A protein surface that mixes exposed hydrocarbon with charges of both signs poses a double problem: a partner must cover the nonpolar groups while leaving each charge either hydrated or paired. The site considered here, on a corrinoid adenosyltransferase from Clostridiaceae, is such a surface, formed from helices and adjoining loops.

The target sequence is: MGIVTKTGDKGTTGTLGGERVLKSSPLIELNGQIDELNSSLGYLCSLIDEGAEFTRKKEITDFIRYIQNGLYNMGSEISSKYEVLRFNESHPKLLEEKIDELTSLMPEQTHFILFSGTRQATYTHVTRSLARRAERQYVRYLLEEEIETFPQSYMFLNRLSDYLFTLARYLNQELGGTEITTTAWK

The starting design, a 64-residue helical minibinder, is: MEEEFEEIIRILANASGDPNSHRVQLARELIEEAVAAGPKKARLFLKYFRNVAEANREWAERRF

A model of the two together, with the target as the first chain:
Amino acid sequence: MGIVTKTGDKGTTGTLGGERVLKSSPLIELNGQIDELNSSLGYLCSLIDEGAEFTRKKEITDFIRYIQNGLYNMGSEISSKYEVLRFNESHPKLLEEKIDELTSLMPEQTHFILFSGTRQATYTHVTRSLARRAERQYVRYLLEEEIETFPQSYMFLNRLSDYLFTLARYLNQELGGTEITTTAWK
Amino acid sequence: MEEEFEEIIRILANASGDPNSHRVQLARELIEEAVAAGPKKARLFLKYFRNVAEANREWAERRF
Repeated sequence: MGIVTKTGDKGTTGTLGGERVLKSSPLIELNGQIDELNSSLGYLCSLIDEGAEFTRKKEITDFIRYIQNGLYNMGSEISSKYEVLRFNESHPKLLEEKIDELTSLMPEQTHFILFSGTRQATYTHVTRSLARRAERQYVRYLLEEEIETFPQSYMFLNRLSDYLFTLARYLNQELGGTEITTTAWK
Repeated sequence: MEEEFEEIIRILANASGDPNSHRVQLARELIEEAVAAGPKKARLFLKYFRNVAEANREWAERRF
């Protein structure tokens, strides 16, 4: 029961204002987190561009721009309440392919690491954490709005954090950063 | 419904090749929120994460 008095007194005004704030808050939070993630990717590109050369440097920065455009299209799709779909299965699958490509160029990882190494790699982990936060907020948005379809833009965001983890490892390998193994405390 | 949640978590855990993977932790956190929100949202969560689990299985199969 959220219905309150006709005078805009305690219940009606507060309930309507509270309800509007609650309904817009998940969308506003999600859009803000997607924007923050996208800004973080922009800074990451600058760090990579300003750093030493390595074989796949342009390929990686070009792909980060592709991801940024994907996040813009994610915001558009969400804002249209999925009336205009921007994503299909090929978009998260491309991330899977890029993960597999980078993974094939590195030794198998068999232990947990601290997020360390070059500034490019460590900042990639910052961006990864922002992607994880946006992913949680996207699920909350889907549940709050009771979206019946499963959007492939969510799948894209789901894969993005795995890509960024893999990318951070690759950047350390190519730029001479040290990965530090975690240590359990007694 | 609890058995369905555990199957999804098992599939998500097995599909990751990243030892630092956060997918299981994320799924458990969100399951608790969805269950607390009521049975309709719990069913929606299951629907969403069945799609994730299937995509993970398909990805793993392509690598073998």

All structures and binding effects described here are model predictions, and experiments might show otherwise. Each trial mutates the parent sequence, meaning the best binder so far, and only a predicted improvement replaces it.

The first trial, N20D, concerns the binder's loop residue Asn20, which grazes target Phe112, Phe115 and Phe165. The variant's predicted affinity is maintained. Asp20 only brushes target Arg132, apparently too loosely for the opposite charges to matter.

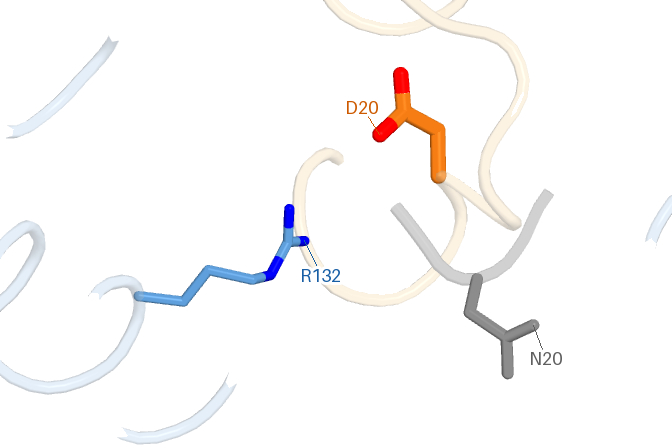
N20D near target Arg132, with the old binder laid onto the new pose; the old side chain is gray, the new one orange and target residues blue. In every panel, a dashed line is a polar contact in that particular model; the discussion ignores those that don't recur across predictions.

In K47L, leucine replaces a lysine of the binder's third helix that hydrogen-bonds to the backbone of target Glu148. The variant shows unchanged binding in the model. Leu47 rests against the same glutamate, perhaps making up for the lost bond.

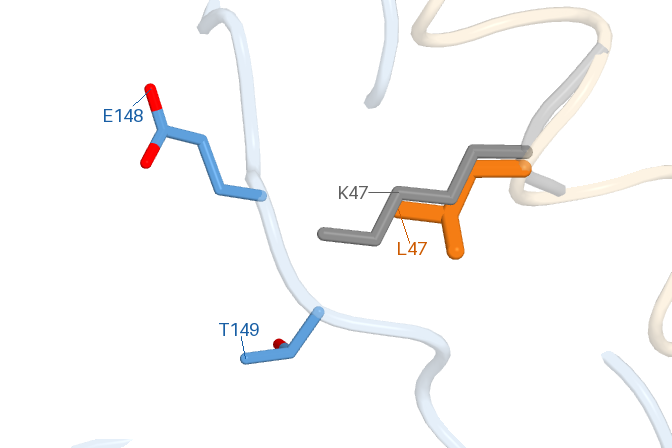
K47L beside target Glu148 and Thr149.

His22, in the binder's second helix, lies against target Arg132 and hydrogen-bonds to it and to Ser161. The H22N variant is predicted to bind about as well. Asn22 scarcely reaches Arg132, but binder Asn20 gains a hydrogen bond to the backbone of target Ile113, which may compensate.

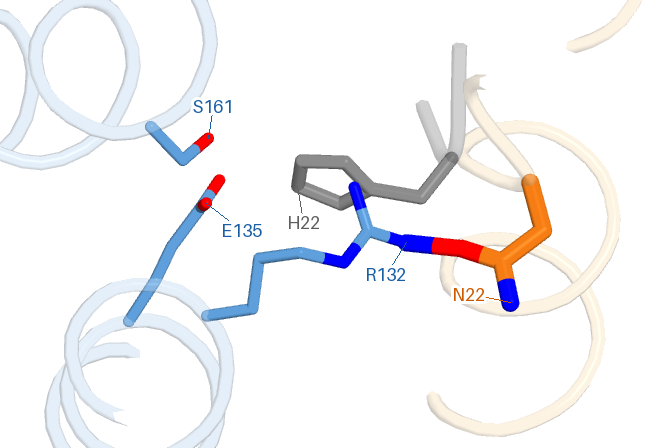
H22N with target Arg132, Glu135 and Ser161.

L44F enlarges a third-helix leucine that sits against Glu146 and Glu148 in a target loop. The computed verdict is a severely impaired binder. Phe44 contacts target Leu143 and Glu146, while binder Lys40 stops packing against Glu146 and binder Lys41 loses its salt bridge to target Glu144. The ring probably takes more room than is available and disturbs its neighbors.

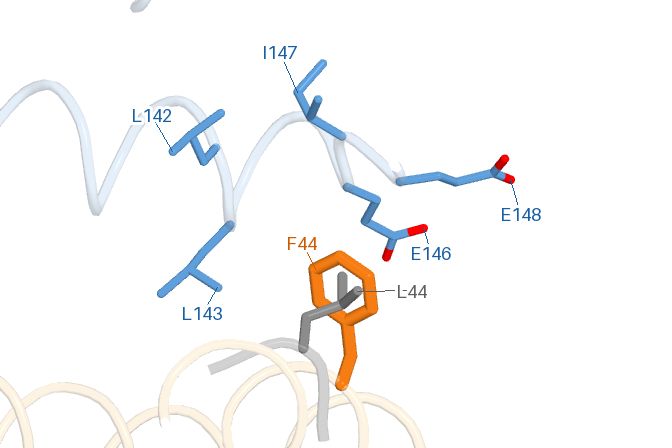
L44F among target Leu142, Leu143, Glu146, Ile147 and Glu148.

Farther along that helix, N51K puts a positive charge where Asn51 touches target Phe150. The prediction is no change in binding. Lys51 meets the same ring, suggesting that this contact does not require an amide.

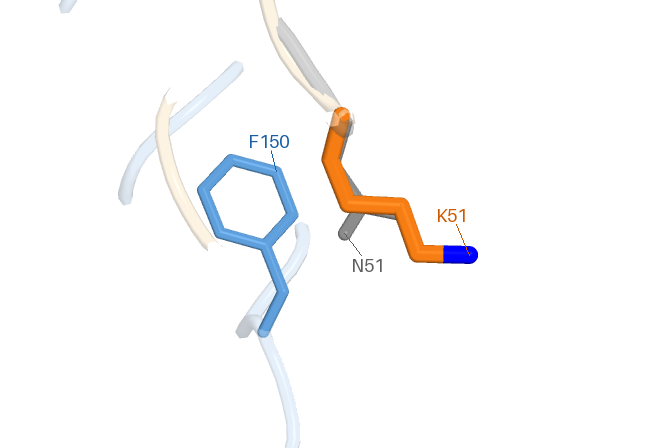
N51K next to target Phe150.

I31W places a large aromatic group in the second helix, where Ile31 has no persistent contact with the target. Predicted affinity increases, and the variant becomes the parent sequence. Trp31 makes no lasting contact either, so the interface does not explain the gain. Better packing within the binder is one possibility.

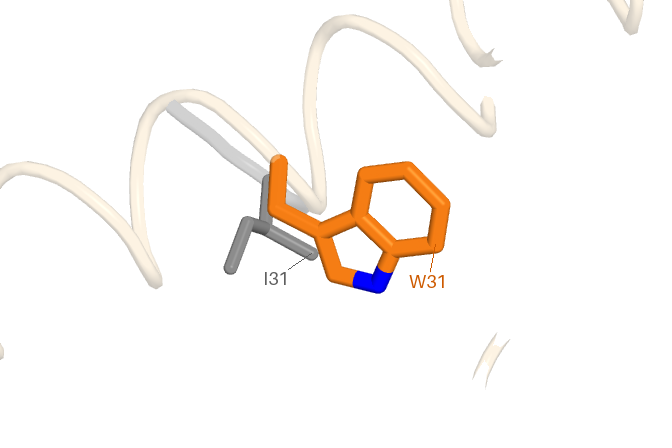
I31W, with no target residue near enough to be drawn.

D18S removes the charge from the binder's loop residue Asp18, which skims target Arg132. Modelled binding is unchanged. Ser18 touches and hydrogen-bonds to target Asp162, and binder Arg23 settles against target Asn158, but these polar contacts may do little more than repay the cost of displacing water.

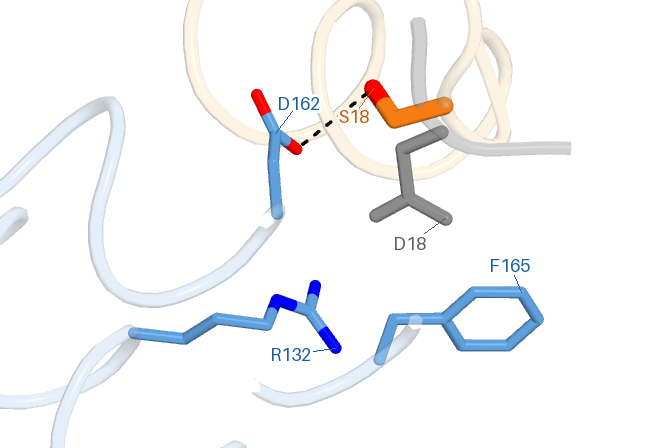
D18S with target Arg132, Asp162 and Phe165.

Asn56, in the binder's third helix, hydrogen-bonds to target Arg159, and N56D exchanges its amide for a carboxylate. The variant is predicted to bind the target better, so Asp56 joins Trp31 in the parent sequence. The contact with Arg159 becomes a salt bridge, and the likely advantage is a complementary charge added with almost no change of shape. Elsewhere, binder Lys40 gains a salt bridge to target Glu148, while binder Arg23 gains a hydrogen bond to target Asn158 but also lies near the like-charged Arg159.

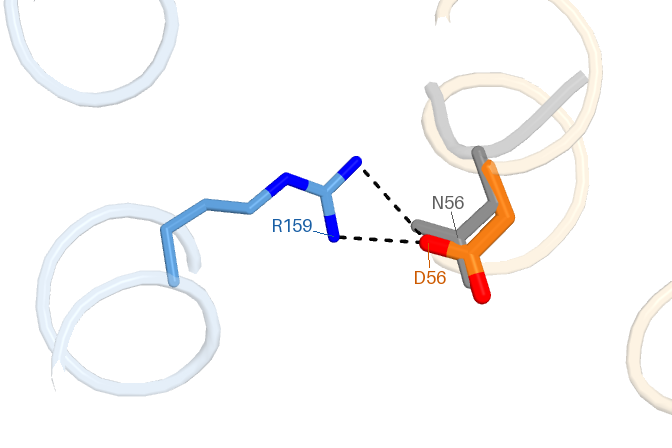
N56D beside target Arg159.

F64Q makes a polar residue of the binder's terminal Phe64, which has no steady partner on the target. The model judges the variant an equivalent binder. Gln64 is likewise unengaged, consistent with a position outside the interface.

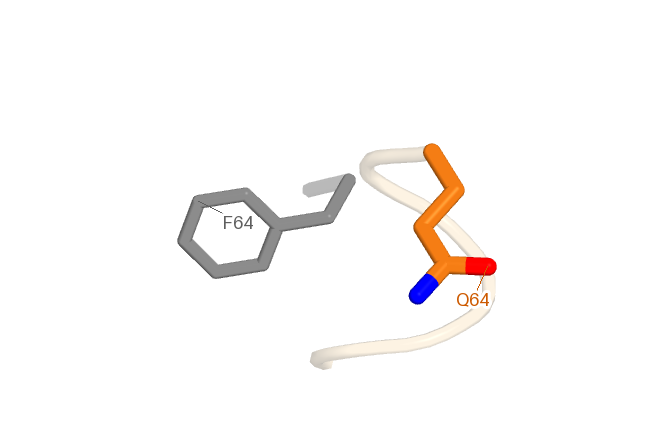
F64Q, with no target residue within drawing range.

R43K exchanges one base for another at Arg43, a third-helix residue without sustained target contact. The computed call is no change in binding. Lys43 also finds no regular partner and keeps the charge, so the target presumably senses little difference.

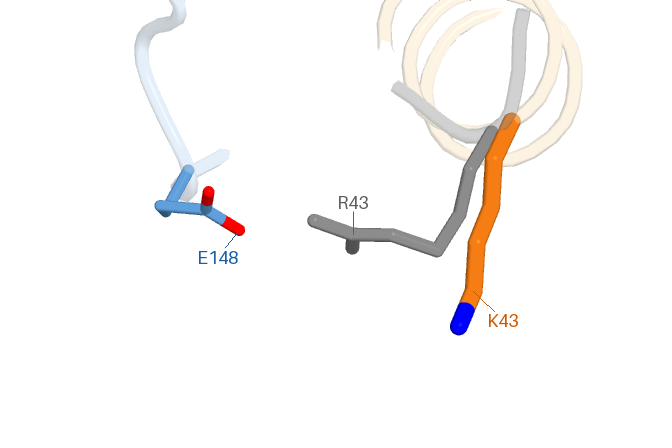
R43K and target Glu148.

N51E returns to binder Asn51 and its contact with target Phe150, this time with an acid. Affinity is expected to be maintained. Glu51 still lies against the ring. Since an amide, a base and an acid all serve, the contact probably depends little on the end of the side chain.

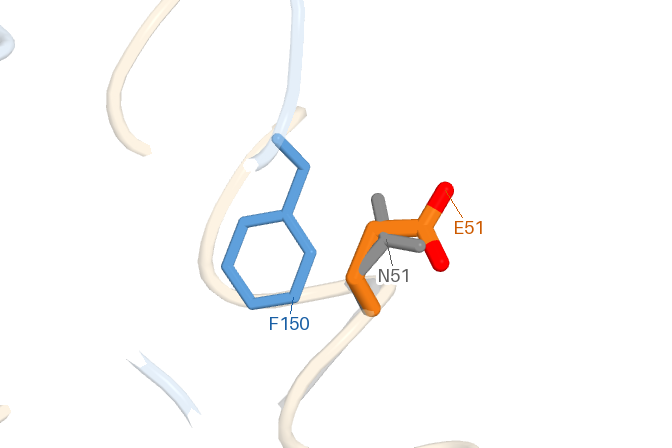
N51E next to target Phe150.

R23K alters the second helix at Arg23, which pairs with target Asp162, hydrogen-bonds to target Asn158 and sits near target Arg159. The variant shows no change in predicted binding. Lys23 preserves all of these relationships and adds a hydrogen bond to the Asn158 backbone, so either cation seems adequate.

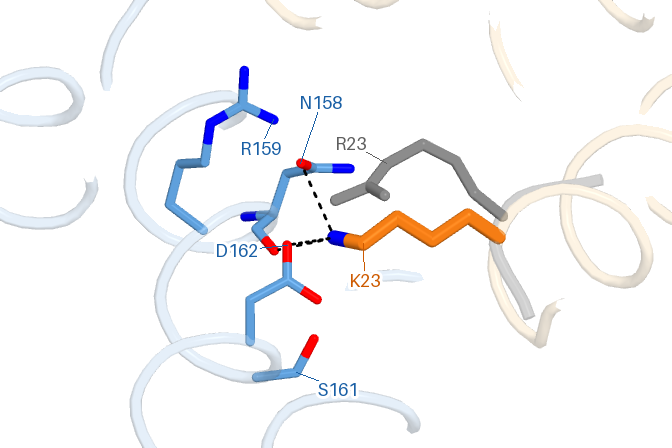
R23K among target Asn158, Arg159, Ser161 and Asp162.

Y48R replaces a third-helix tyrosine that nestles against target Leu142, Leu143 and Phe150 and hydrogen-bonds to the backbone of Leu142 and Ile147. The variant is predicted to bind far worse. Arg48 bonds to the target backbone at Ile147, Glu148 and Thr149 and touches Glu148 and Phe150, but leaves the leucines. Salt bridges from binder Glu29, Lys40 and Lys41 to target Arg140, Glu148 and Glu144, respectively, also disappear, although Lys41 gains one to Glu146. The new polar contacts apparently cannot replace a ring fitted against hydrocarbon.

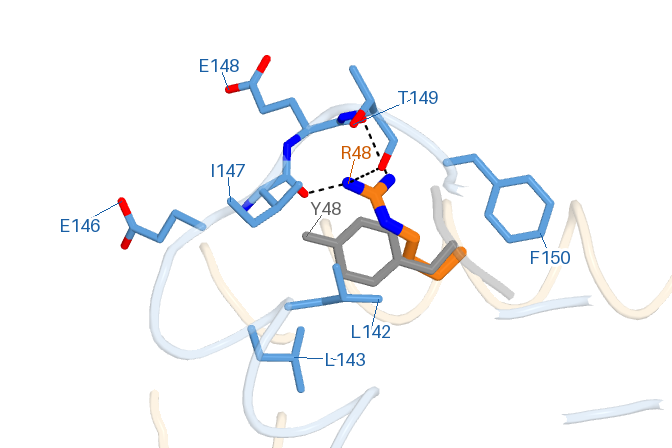
Y48R with target Leu142, Leu143 and the loop from Glu146 to Phe150.

K40L neutralizes Lys40 of the third helix, which lies along target Glu146 and forms salt bridges with it and Glu148. The predicted verdict is an equivalent binder. Leu40 keeps only the packing against Glu146, suggesting that these ion pairs contribute little, perhaps because water competes for them.

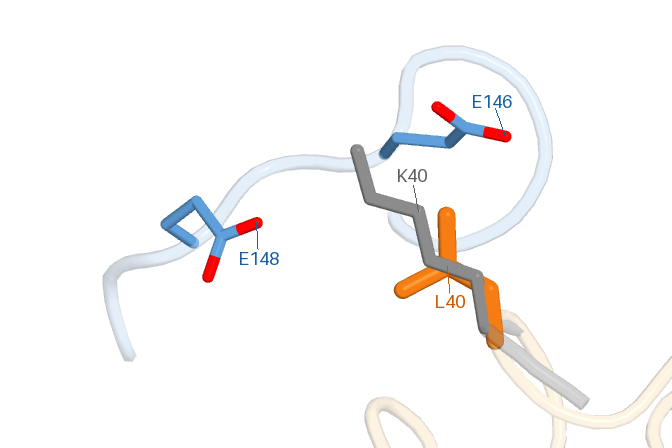
K40L beside target Glu146 and Glu148.

L30D introduces an acid in the second helix, where Leu30 presses against target Val139 and Arg140. The computed result is a large loss of binding. The variant cannot be placed reliably on the target, so its contacts are unknown. Burying a carboxylate against valine would be costly even with arginine nearby, and aspartate may also weaken the helix.

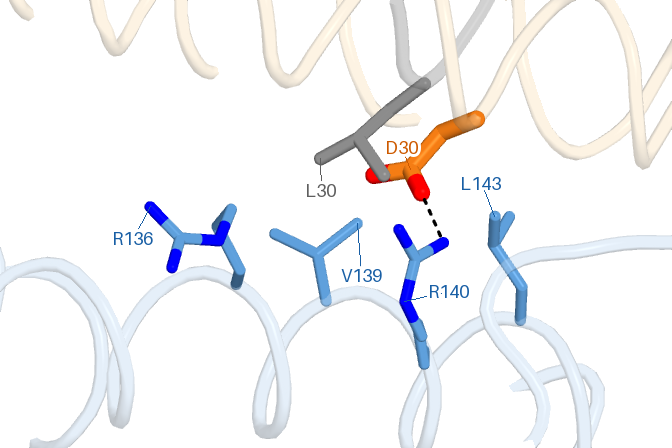
L30D with target Arg136, Val139, Arg140 and Leu143.

R62K shortens Arg62, which forms a salt bridge from the end of the binder's third helix to target Glu96. Modelled affinity holds steady. Lys62 hardly reaches the glutamate, so this peripheral pair appears dispensable.

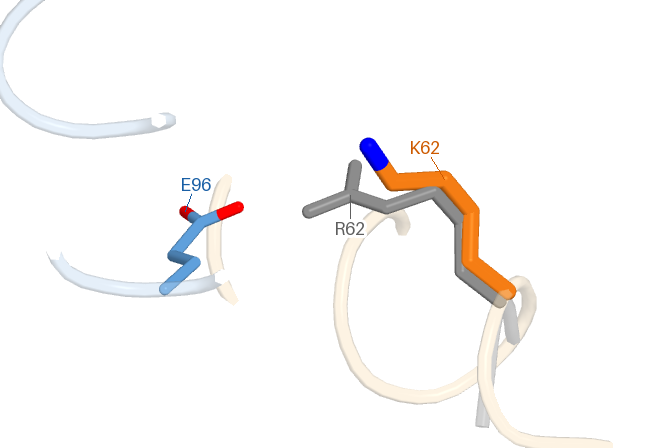
R62K near target Glu96.

R63H changes the adjacent binder residue, Arg63, which leans on target Asp100. The variant shows about the same computed binding. His63 retains that contact and adds a hydrogen bond to Asp100, possibly balancing the loss of positive charge.

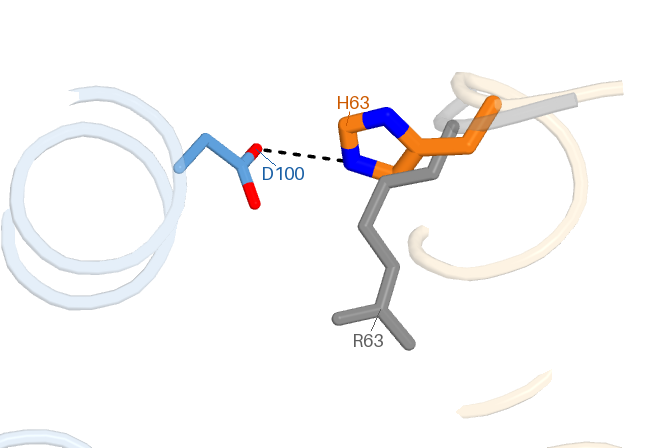
R63H near target Asp100.

The best design overall carries I31W and N56D, and it is predicted to bind far better than the starting design, with a confidently modelled interface.

Its sequence is: MEEEFEEIIRILANASGDPNSHRVQLARELWEEAVAAGPKKARLFLKYFRNVAEADREWAERRF

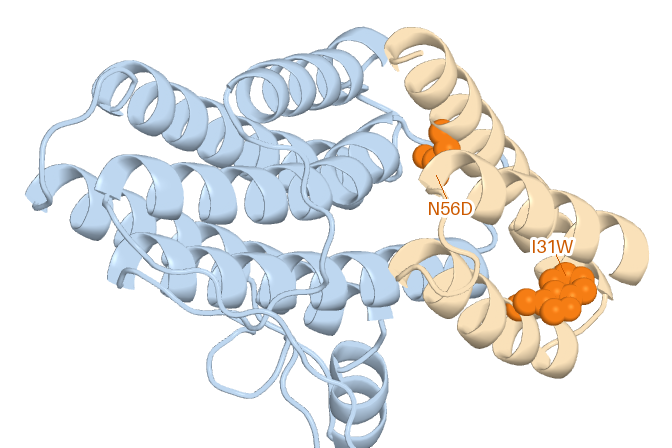
The whole final complex, with the target pale blue, the binder pale orange and the side chains changed by I31W and N56D as orange spheres.

For this target, the predictions favor a closely fitted nonpolar center presented by the binder's second and third helices. Binder position 30 suits an aliphatic side chain against target Val139, position 44 a leucine beside the Glu146 to Glu148 loop, and position 48 a tyrosine that covers target Leu142, Leu143 and Phe150 while bonding to the backbone. The substitutions to avoid are aspartate at 30, phenylalanine at 44 and arginine at 48. Binder Phe49, Val52, Ala55 and Trp59 extend the packed surface, though no trial tests them.

Around that center, the predictions favor aspartate at binder position 56, facing target Arg159, and tryptophan at 31, for reasons the contacts leave open. Either arginine or lysine serves at 23, opposite target Asp162. Binder positions 18, 20, 22, 40, 43, 47, 51 and 62 to 64 accept the single mutations tried, and an extra hydrogen bond or salt bridge in these outer regions is not in itself grounds to expect tighter binding.